The binder, an antibody Fv, covered a patch of strands and loops on a Campylobacter acyl-CoA thioester hydrolase of the YbgC/YbaW family. Several arginines and a lysine lay there beside methionine, valine and tyrosine side chains.

Target sequence: MKIFYYEFIVGEDAIDVNHHANNAHYVIWMQEAANAHSNAVGDLIETNLAQNRTWMVRRHEIDYLGQLFLGDKVRVKTWTQPEKRSCSKRFYEFSKDGAPVASAVTTYVFYDLARGRPIAIPPEIAKLYED

Starting design: VH: QVELVQSGAEVKKPGESLKISCKGSGYTFTTNAVGWVRQAPGKGLEWMGEINIDTSYIEYSPSFQGQVTISADKSISTAYLQWSSLKASDTAMYYCARPYLFGIYFLYWGQGTLVTVSS VL: DIALTQPASVSGSPGQSITISCTGTSSDVDELGDVSWYQQHPGKAPKLMIYEDSERASGVSNRFSGSKSGNTASLTISGLQAEDEADYYCSSLDSSGTYDVFGGGTKLTVL

Computed backbone of the complex, before any changes:
């Protein structure tokens, strides 16, 4: 799995003084969607850390297409694509009532904490994100 | 800026021991891994192994396992490469190098330590 | 495990383009992982030129370009200049992703 859908309702913690969702809060929602997908496929943070391995974020890119307000119901479509031997890109499409609100990309690097450097994504992890 | 400063050139005889060093500075955002790369005279680059200075994890190239000892002193940000008994075939330039935090490529290189082993 | 095979030497005249190949050879690899390229002038430490197959390192001239197809990576130098005369090494991880491997090196001569 492949394509994953994450849904949330915009809460007060995300609203700025202009009464819109704070643009920085999208990073939190992206992390929540990514974690939900990883948990659903069995790519667990706890399991990776027990093996001295982790997904590290190298870069976030976010395009803001519309605004979100308190109480808005948002759907996030997310999926991953291996780009390089150690890297995977995660794509996000945020929508409200079927209309696009934002799109984003996260570059993840699979990292060996004991060695202190990136390593190849294990095939057993890569397979979890396939149909 | 990340800098890697290596110990000076060494002239040794077969059978002698040697320990060379690589001291780093400017580590605010780089990996703690330090690799060692050998270059025999007129020859290519060979990765010997690496150490994470922070965790003391060591990985040796299969070609160099048991031939050298890699170690570190975290308190002075220094990695070491050590021989218990030098051979003439150990004559080479030795570089330390560090990868970029999110890359598998060596962005930072020491100036090299020339080791000459001859009778 | 993987071996990275490079031609021992290549040559070109000022203003020409040349290409240096780096081919992975292993029974268990049908694709080469991320490749980096290093330039080394005599008596000096290697300098990173290309990383992640095709990305130029900071301060590297756009005359240098990298590409990869299957198990072969290529470094192309256009508009050759005398200062490009050096040894060039490719590097990647072995098939297990554990060990760094350098190619044998290519001496570039500018005639």
């Amino acid at each position: 799995m492949k394509i994953f859908y994450y849904e949330f309702i915009v809460g007060e913690d995300a609203i700025d003084v202009n009464h819109h969702a704070n643009n920085a809060h999208y990073v939190i929602w992206m992390q929540e969607a990514a974690n939900a997908h990883s948990n659903a496929v069995g790519d667990l943070i706890e399991t990776n850390l027990a093996q001295n391995r982790t997904w590290m974020v190298r870069r976030h890119e976010i395009d803001y297409l519309g605004q979100l307000f308190l109480g808005d119901k948002v759907r996030v479509k997310t999926w991953t694509q291996p780009e390089k031997r150690s890297c995977s890109k995660r794509f996000y499409e945020f929508s409200k009532d079927g209309a696009p609100v934002a799109s984003a990309v996260t570059t993840y690097v699979f990292y060996d904490l004991a060695r202190g450097r990136p390593i190849a994504i294990p095939p057993e992890i890569a397979k979890l994100y396939e149909d | 800026q990340v800098e890697l400063v290596q110990s000076g050139a060494e002239v040794k005889k077969p059978g002698e021991s040697l320990k060379i060093s690589c001291k780093g500075s400017g580590y605010t955002f780089t990996t703690n891994a330090v690799g060692w790369v050998r270059q025999a005279p007129g020859k290519g680059l060979e990765w010997m192994g690496e150490i994470n200075i922070d965790t003391s994890y060591i990985e040796y190239s299969p070609s160099f396992q048991g031939q050298v000892t890699i170690s570190a002193d975290k308190s002075i940000s220094t990695a070491y490469l050590q021989w218990s008994s030098l051979k003439a075939s150990d004559t080479a330039m030795y570089y330390c190098a560090r990868p970029y935090l999110f890359g598998i490529y060596f962005l930072y290189w020491g100036q090299g330590t020339l080791v000459t082993v001859s009778s | 495990d993987i071996a990275l095979t490079q031609p021992a030497s290549v040559s070109g005249s000022p203003g020409q383009s040349i290409t240096i190949s780096c081919t992975g050879t292993s029974s268990d690899v049908d694709e080469l992982g991320d490749v980096s390229w290093y330039q080394q002038h005599p008596g000096k430490a290697p300098k990173l030129m290309i990383y992640e197959d095709s990305e130029r390192a900071s301060g590297v001239s756009n005359r240098f370009s990298g590409s990869k197809s299957g198990n072969t990576a290529s470094l192309t130098i256009s508009g050759l200049q005398a200062e490009d005369e050096a040894d060039y090494y490719c590097s990647s991880l072995d098939s297990s992703g554990t060990y760094d491997v350098f190619g044998g090196g290519t001496k570039l001569t500018v005639l």

Every structure and every change in binding described here was computed, and none was measured. Numbering runs sequentially along each chain, not by an antibody scheme. Binder residues are marked heavy-chain or light-chain, and all others belong to the target.

Round 1 made the swap heavy-chain Pro99Tyr in CDR-H3, where the proline rested against Arg117. With tyrosine there, the binder was predicted to bind better, and this design became the baseline, the best so far, on which later swaps were built. The tyrosine also lay against Arg117, and its aromatic face probably suited the flat, charged guanidinium group better.

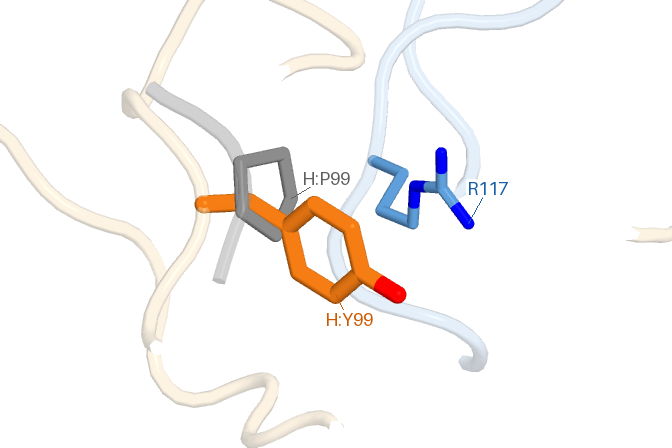
Heavy-chain Pro99Tyr is shown beside Arg117, with the old side chain gray, the new one orange and the target residue blue. These views use one predicted model apiece and draw its polar contacts as dashes; some don't hold up in repeat predictions, and the text doesn't count them.

Round 2 replaced that ring on Arg117 through heavy-chain Tyr99Gln. Predicted affinity went down, so tyrosine stayed. Glutamine hydrogen-bonded to Arg117, but the bond apparently could not replace broad aromatic packing.

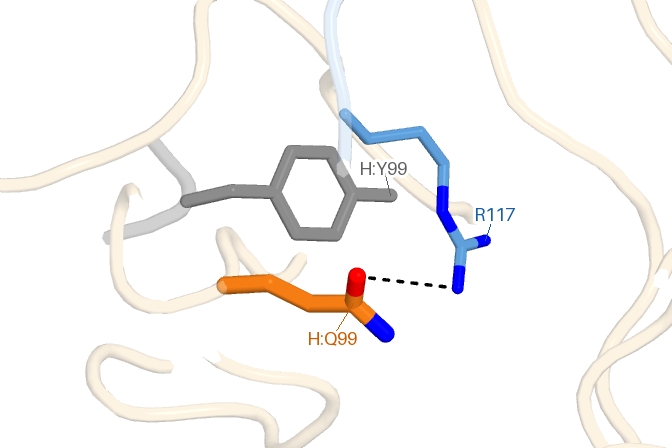
Heavy-chain Tyr99Gln is shown with the target's Arg117.

Round 3 tried light-chain Asp34Glu in CDR-L1, where the aspartate only grazed Lys84. The modelled hold on the target was neither tighter nor looser, and the baseline stood. The longer glutamate packed against Lys84 but formed no salt bridge, which may explain why it added little.

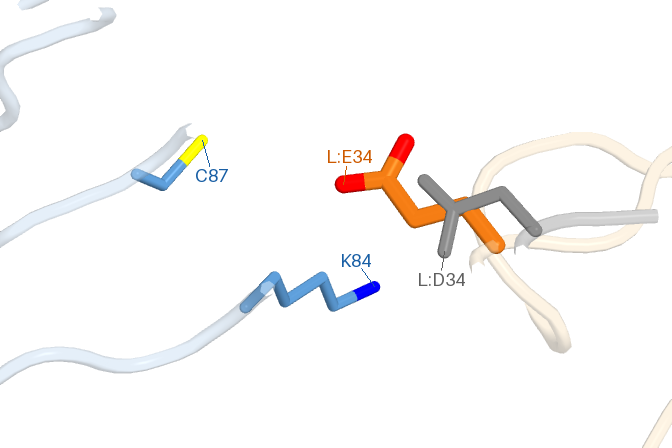
Light-chain Asp34Glu is shown with the target's Lys84 and Cys87.

Round 4 combined heavy-chain Tyr99His/Phe102Ile with light-chain Leu93Tyr. The tyrosine had lain on Arg117, the CDR-H3 phenylalanine had covered Met56, Val57, Arg58 and Val109, and the CDR-L3 leucine had brushed Arg85 and Arg117. After these swaps, the binder showed a large predicted loss in affinity relative to the baseline, and they were dropped. Histidine still met Arg117 and the new tyrosine leaned on Arg85, but isoleucine reached neither valine. Poorer coverage of the strands was a plausible cause, though no swap was isolated.

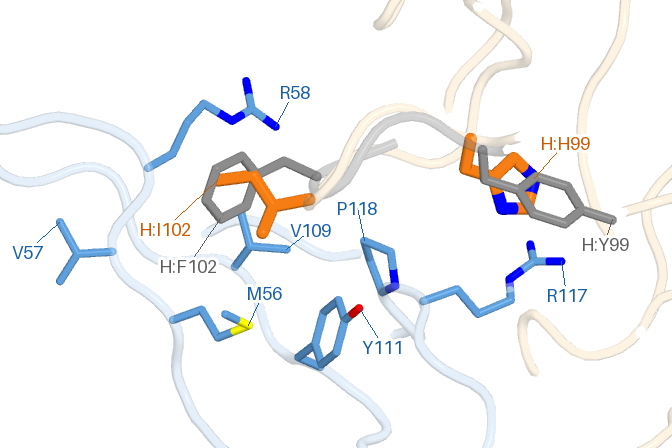
Heavy-chain Tyr99His/Phe102Ile is shown with target residues including Met56, Val57, Arg58, Val109 and Arg117.

Round 5 returned to the aspartate at the edge of Lys84 with light-chain Asp34Pro. With this swap made, the binder was expected to bind equally well, leaving the baseline unchanged. Proline settled against Arg85, while light-chain Asp53 lost its salt bridge to Lys84 and heavy-chain Tyr99 its packing on Arg117. The contacts did not explain why those losses were tolerated.

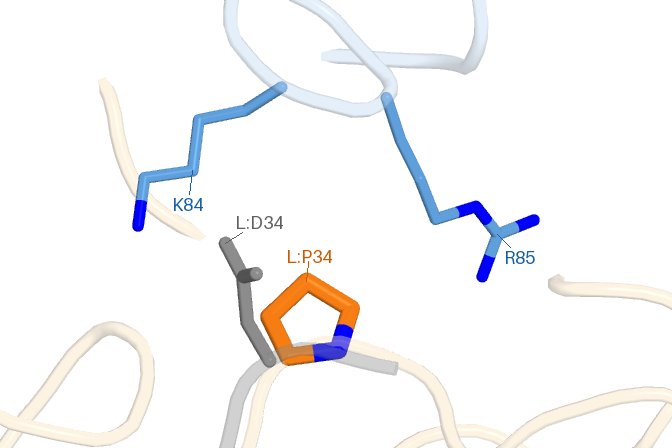
Light-chain Asp34Pro is shown with the target's Lys84 and Arg85.

Round 6 made heavy-chain Thr55Met in CDR-H2, where threonine touched Ala114 and hydrogen-bonded to its backbone. Computed affinity fell, and threonine was kept. Methionine still touched Ala114 but had no hydroxyl for the bond, a likely source of the loss.

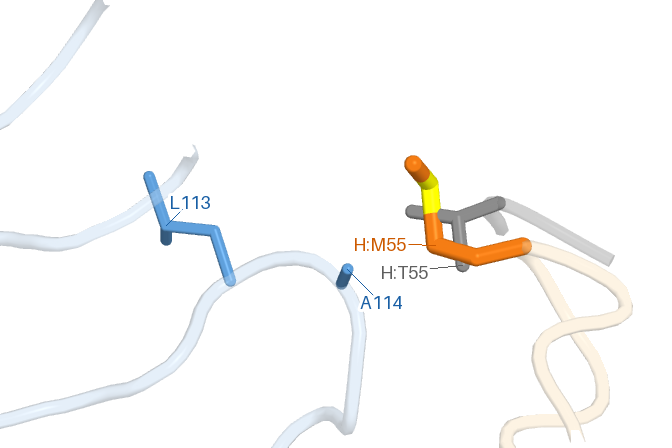
Heavy-chain Thr55Met is shown with the target's Leu113 and Ala114.

Round 7 joined heavy-chain Tyr99Val/Phe102Ile to light-chain Leu93Tyr, again replacing the ring on Arg117, the ring on the strands and the leucine near Arg85. The predicted hold was far looser, and the baseline stayed. Valine contacted Arg117 and tyrosine Arg85, while isoleucine kept only Arg58. As in round 4, removing two aromatic rings from CDR-H3 may have been costly, but the light-chain swap could have contributed.

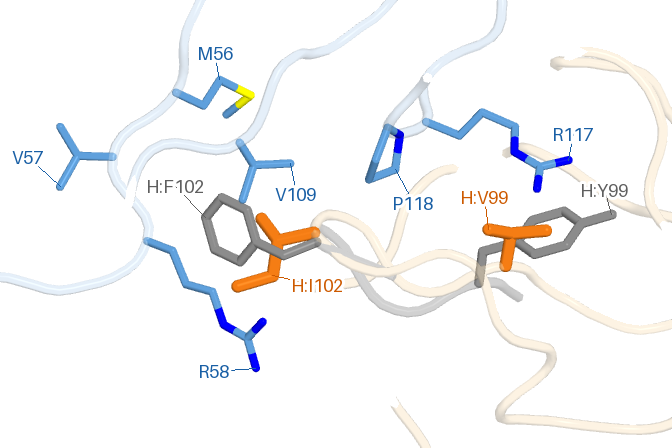
Heavy-chain Tyr99Val/Phe102Ile is shown with target residues including Met56, Arg58, Val109 and Arg117.

Round 8 paired heavy-chain Glu59Tyr/Leu101Tyr with light-chain Asp34Gln. The CDR-H2 glutamate had rested on Arg115, the CDR-H3 leucine had touched Met56 and bonded through its backbone to Tyr111, and the aspartate had skimmed Lys84. Afterward the binder showed a computed loss in affinity against the baseline, so none was kept. The first tyrosine met Arg115, the second Met56 and Tyr111, and glutamine Lys84. Removing two negative charges near a positive surface perhaps outweighed the added packing.

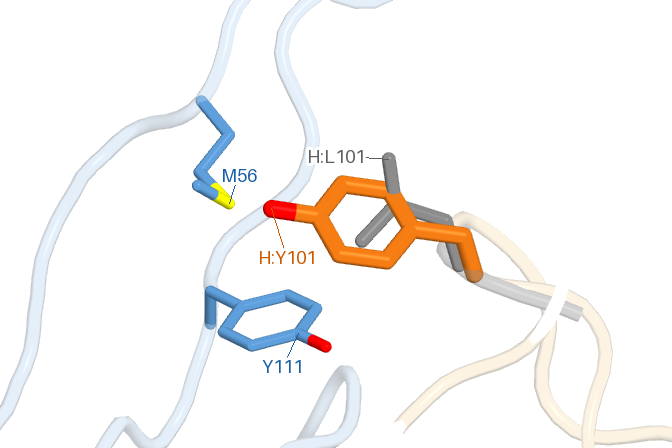
Heavy-chain Leu101Tyr is shown with the target's Met56 and Tyr111.

Round 9 tested light-chain Glu52Tyr in CDR-L2, where glutamate formed a salt bridge with Arg58 and a backbone hydrogen bond to Lys84. With tyrosine in its place, the binder was predicted to bind worse, and glutamate remained. Tyrosine preserved the backbone bond and lay against Lys84 and Cys87, suggesting that the missing charge pair mattered more than extra surface contact.

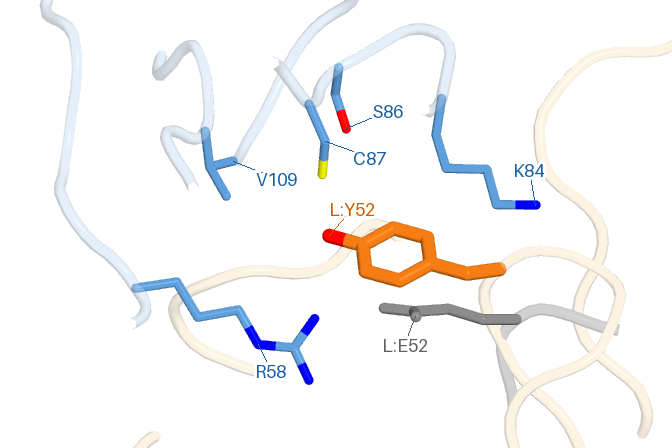
Light-chain Glu52Tyr is shown with target residues including Arg58, Lys84 and Cys87.

Round 10 made heavy-chain Tyr100Ala, trimming a CDR-H3 ring that scarcely reached Arg58. Predicted affinity stayed about level, and the baseline was retained. Alanine made no lasting target contact, and the salt bridge to Lys84 passed from light-chain Asp53 to light-chain Asp34. This ring had probably contributed little.

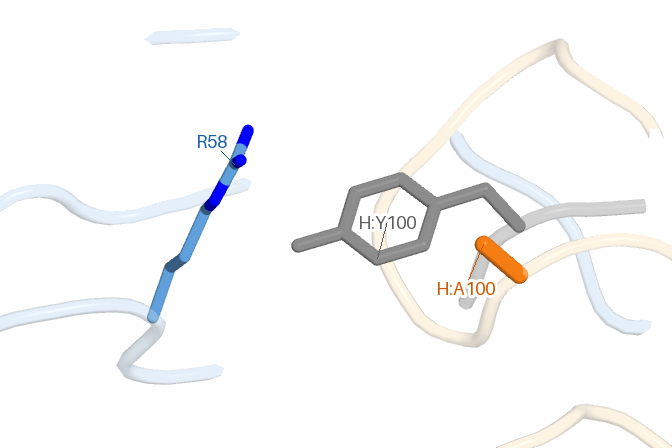
Heavy-chain Tyr100Ala is shown with the target's Arg58.

Round 11 applied heavy-chain Leu101Phe to the leucine that touched Met56 and bonded to Tyr111. The computed hold was essentially unchanged, so leucine stayed. Phenylalanine kept both contacts and added packing on Tyr111. The backbone bond, available to either residue, may have mattered more than side-chain size.

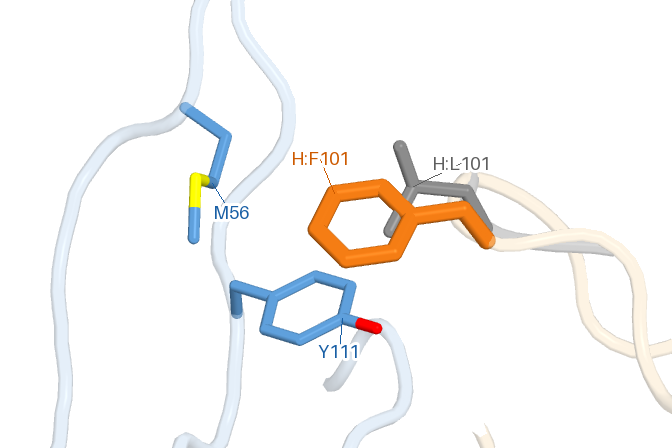
Heavy-chain Leu101Phe is shown with the target's Met56 and Tyr111.

Round 12 combined heavy-chain Phe102Glu with light-chain Leu93Val/Gly97Tyr in CDR-L3. The phenylalanine had spanned Met56, Val57, Arg58 and Val109, while the leucine had grazed Arg85 and Arg117, and the glycine Arg85 and Arg115. After the swaps, the binder lost predicted affinity relative to the baseline, and all were discarded. Glutamate formed a salt bridge with Arg58 but left the three nonpolar residues. Valine only brushed Arg117, and tyrosine reached Arg85, Ser86, Ile119 and Ala120. The new contacts possibly failed to repay the lost hydrophobic cover, though the effects could not be separated.

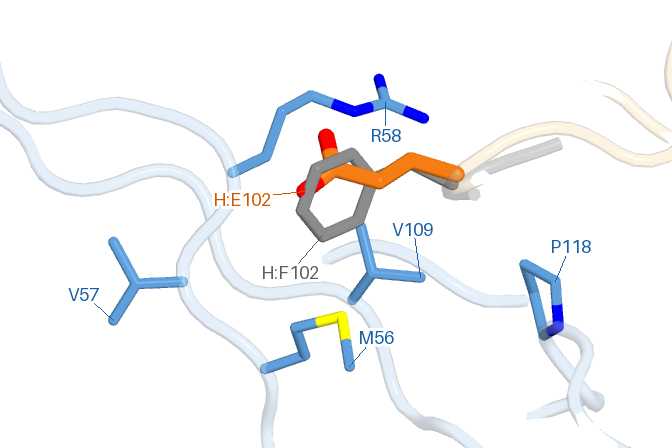
Heavy-chain Phe102Glu is shown with target residues including Met56, Val57, Arg58 and Val109.

Round 13 brought together heavy-chain Thr31Met/Glu50Trp and light-chain Leu93Trp. The CDR-H1 threonine had touched Tyr111 and bonded to the Gly116 backbone, the CDR-H2 glutamate had formed salt bridges with Arg115 and Arg117, and the leucine had made only glancing contacts. So altered, the binder was expected to bind about equally well, and the baseline stood. Methionine merely skimmed Tyr111, the heavy-chain tryptophan lay on both arginines, and the light-chain tryptophan met Arg85 and Ile119. Aromatic packing may have offset the lost polar bonds.

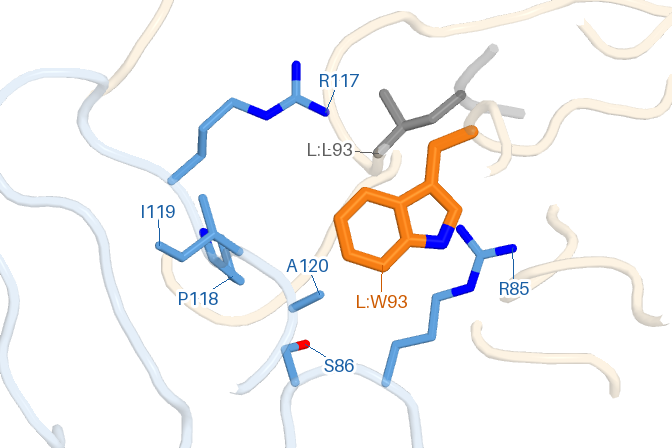
Light-chain Leu93Trp is shown with target residues including Arg85, Arg117 and Ile119.

Round 14 made heavy-chain Ile104Asn in CDR-H3, where isoleucine had little contact with Arg117 and Pro118. Predicted affinity went up, and this design became the baseline. Asparagine hydrogen-bonded to Arg117 and the Pro118 backbone, so its amide probably satisfied polar groups that a hydrocarbon could not. Elsewhere, light-chain Asp34 gained a salt bridge to Lys84.

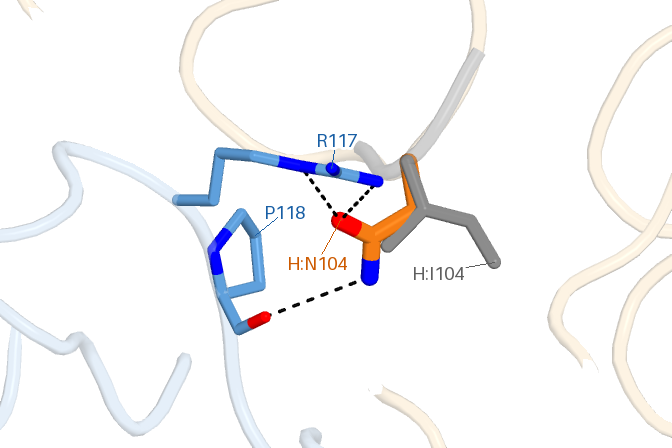
Heavy-chain Ile104Asn is shown with the target's Arg117 and Pro118.

Round 15 combined heavy-chain Thr31Ser with light-chain Gly33Pro/Asp34Glu in CDR-L1. The threonine had bonded to Tyr111 and the Gly116 backbone, the glycine had brushed Arg85, and the aspartate had paired with Lys84. The modelled hold was tighter, and all three were carried forward. Serine kept the Gly116 bond, proline still only brushed Arg85, and glutamate lay along Lys84 and bonded to the Arg85 backbone. Proline may have stiffened the loop and positioned the glutamate, which alone had made no clear difference in round 3, but no single swap could be credited.

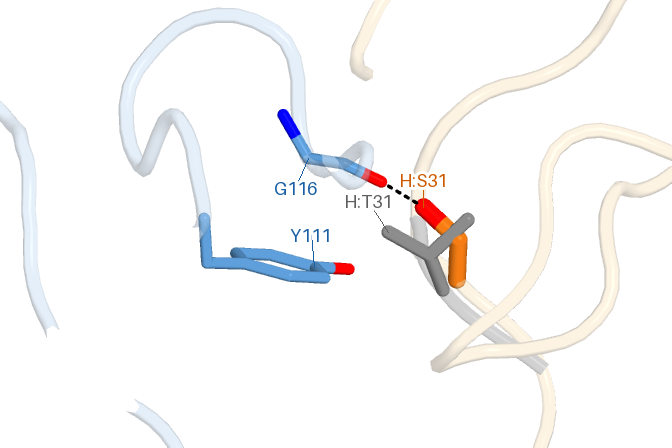
Heavy-chain Thr31Ser is shown with the target's Tyr111 and Gly116.

The best design overall carried heavy-chain Thr31Ser/Pro99Tyr/Ile104Asn and light-chain Gly33Pro/Asp34Glu. It was predicted to bind far better than the start, with a confidently modelled interface.

Final design: VH: QVELVQSGAEVKKPGESLKISCKGSGYTFTSNAVGWVRQAPGKGLEWMGEINIDTSYIEYSPSFQGQVTISADKSISTAYLQWSSLKASDTAMYYCARYYLFGNYFLYWGQGTLVTVSS VL: DIALTQPASVSGSPGQSITISCTGTSSDVDELPEVSWYQQHPGKAPKLMIYEDSERASGVSNRFSGSKSGNTASLTISGLQAEDEADYYCSSLDSSGTYDVFGGGTKLTVL

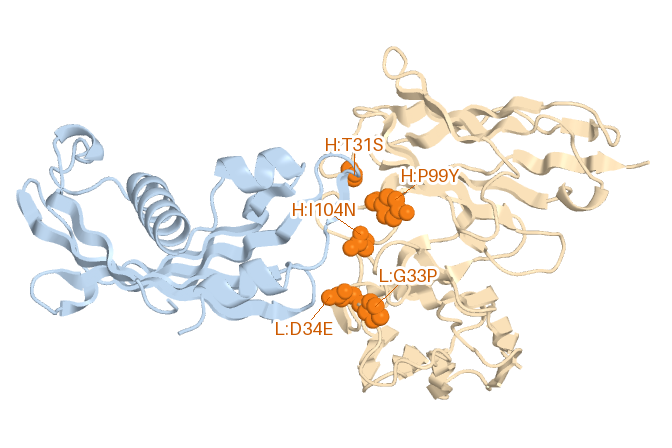
The whole final complex is shown with the target pale blue, the binder pale orange and the side chains that differ from the start as orange spheres.

The predictions favored surrounding Arg117 with an aromatic ring at heavy-chain 99 and a hydrogen-bonding amide at heavy-chain 104. Acids at heavy-chain 50 and light-chain 100 completed that site, although tryptophan at the former was tolerated in combination. They also favored an acid at light-chain 52 for Arg58, a small hydroxyl side chain at heavy-chain 55 for the Ala114 backbone and, judging only from combined swaps, phenylalanine at heavy-chain 102 over the hydrophobic strands. Heavy-chain Ser31 with light-chain Pro33 and Glu34 helped as a set, while extra bulk at heavy-chain 100 and 101 offered little. The swaps to avoid, by these predictions, were those that gave up a well-seated ring, the Arg58 charge pair or the Ala114 hydrogen bond, even when new contacts appeared in exchange.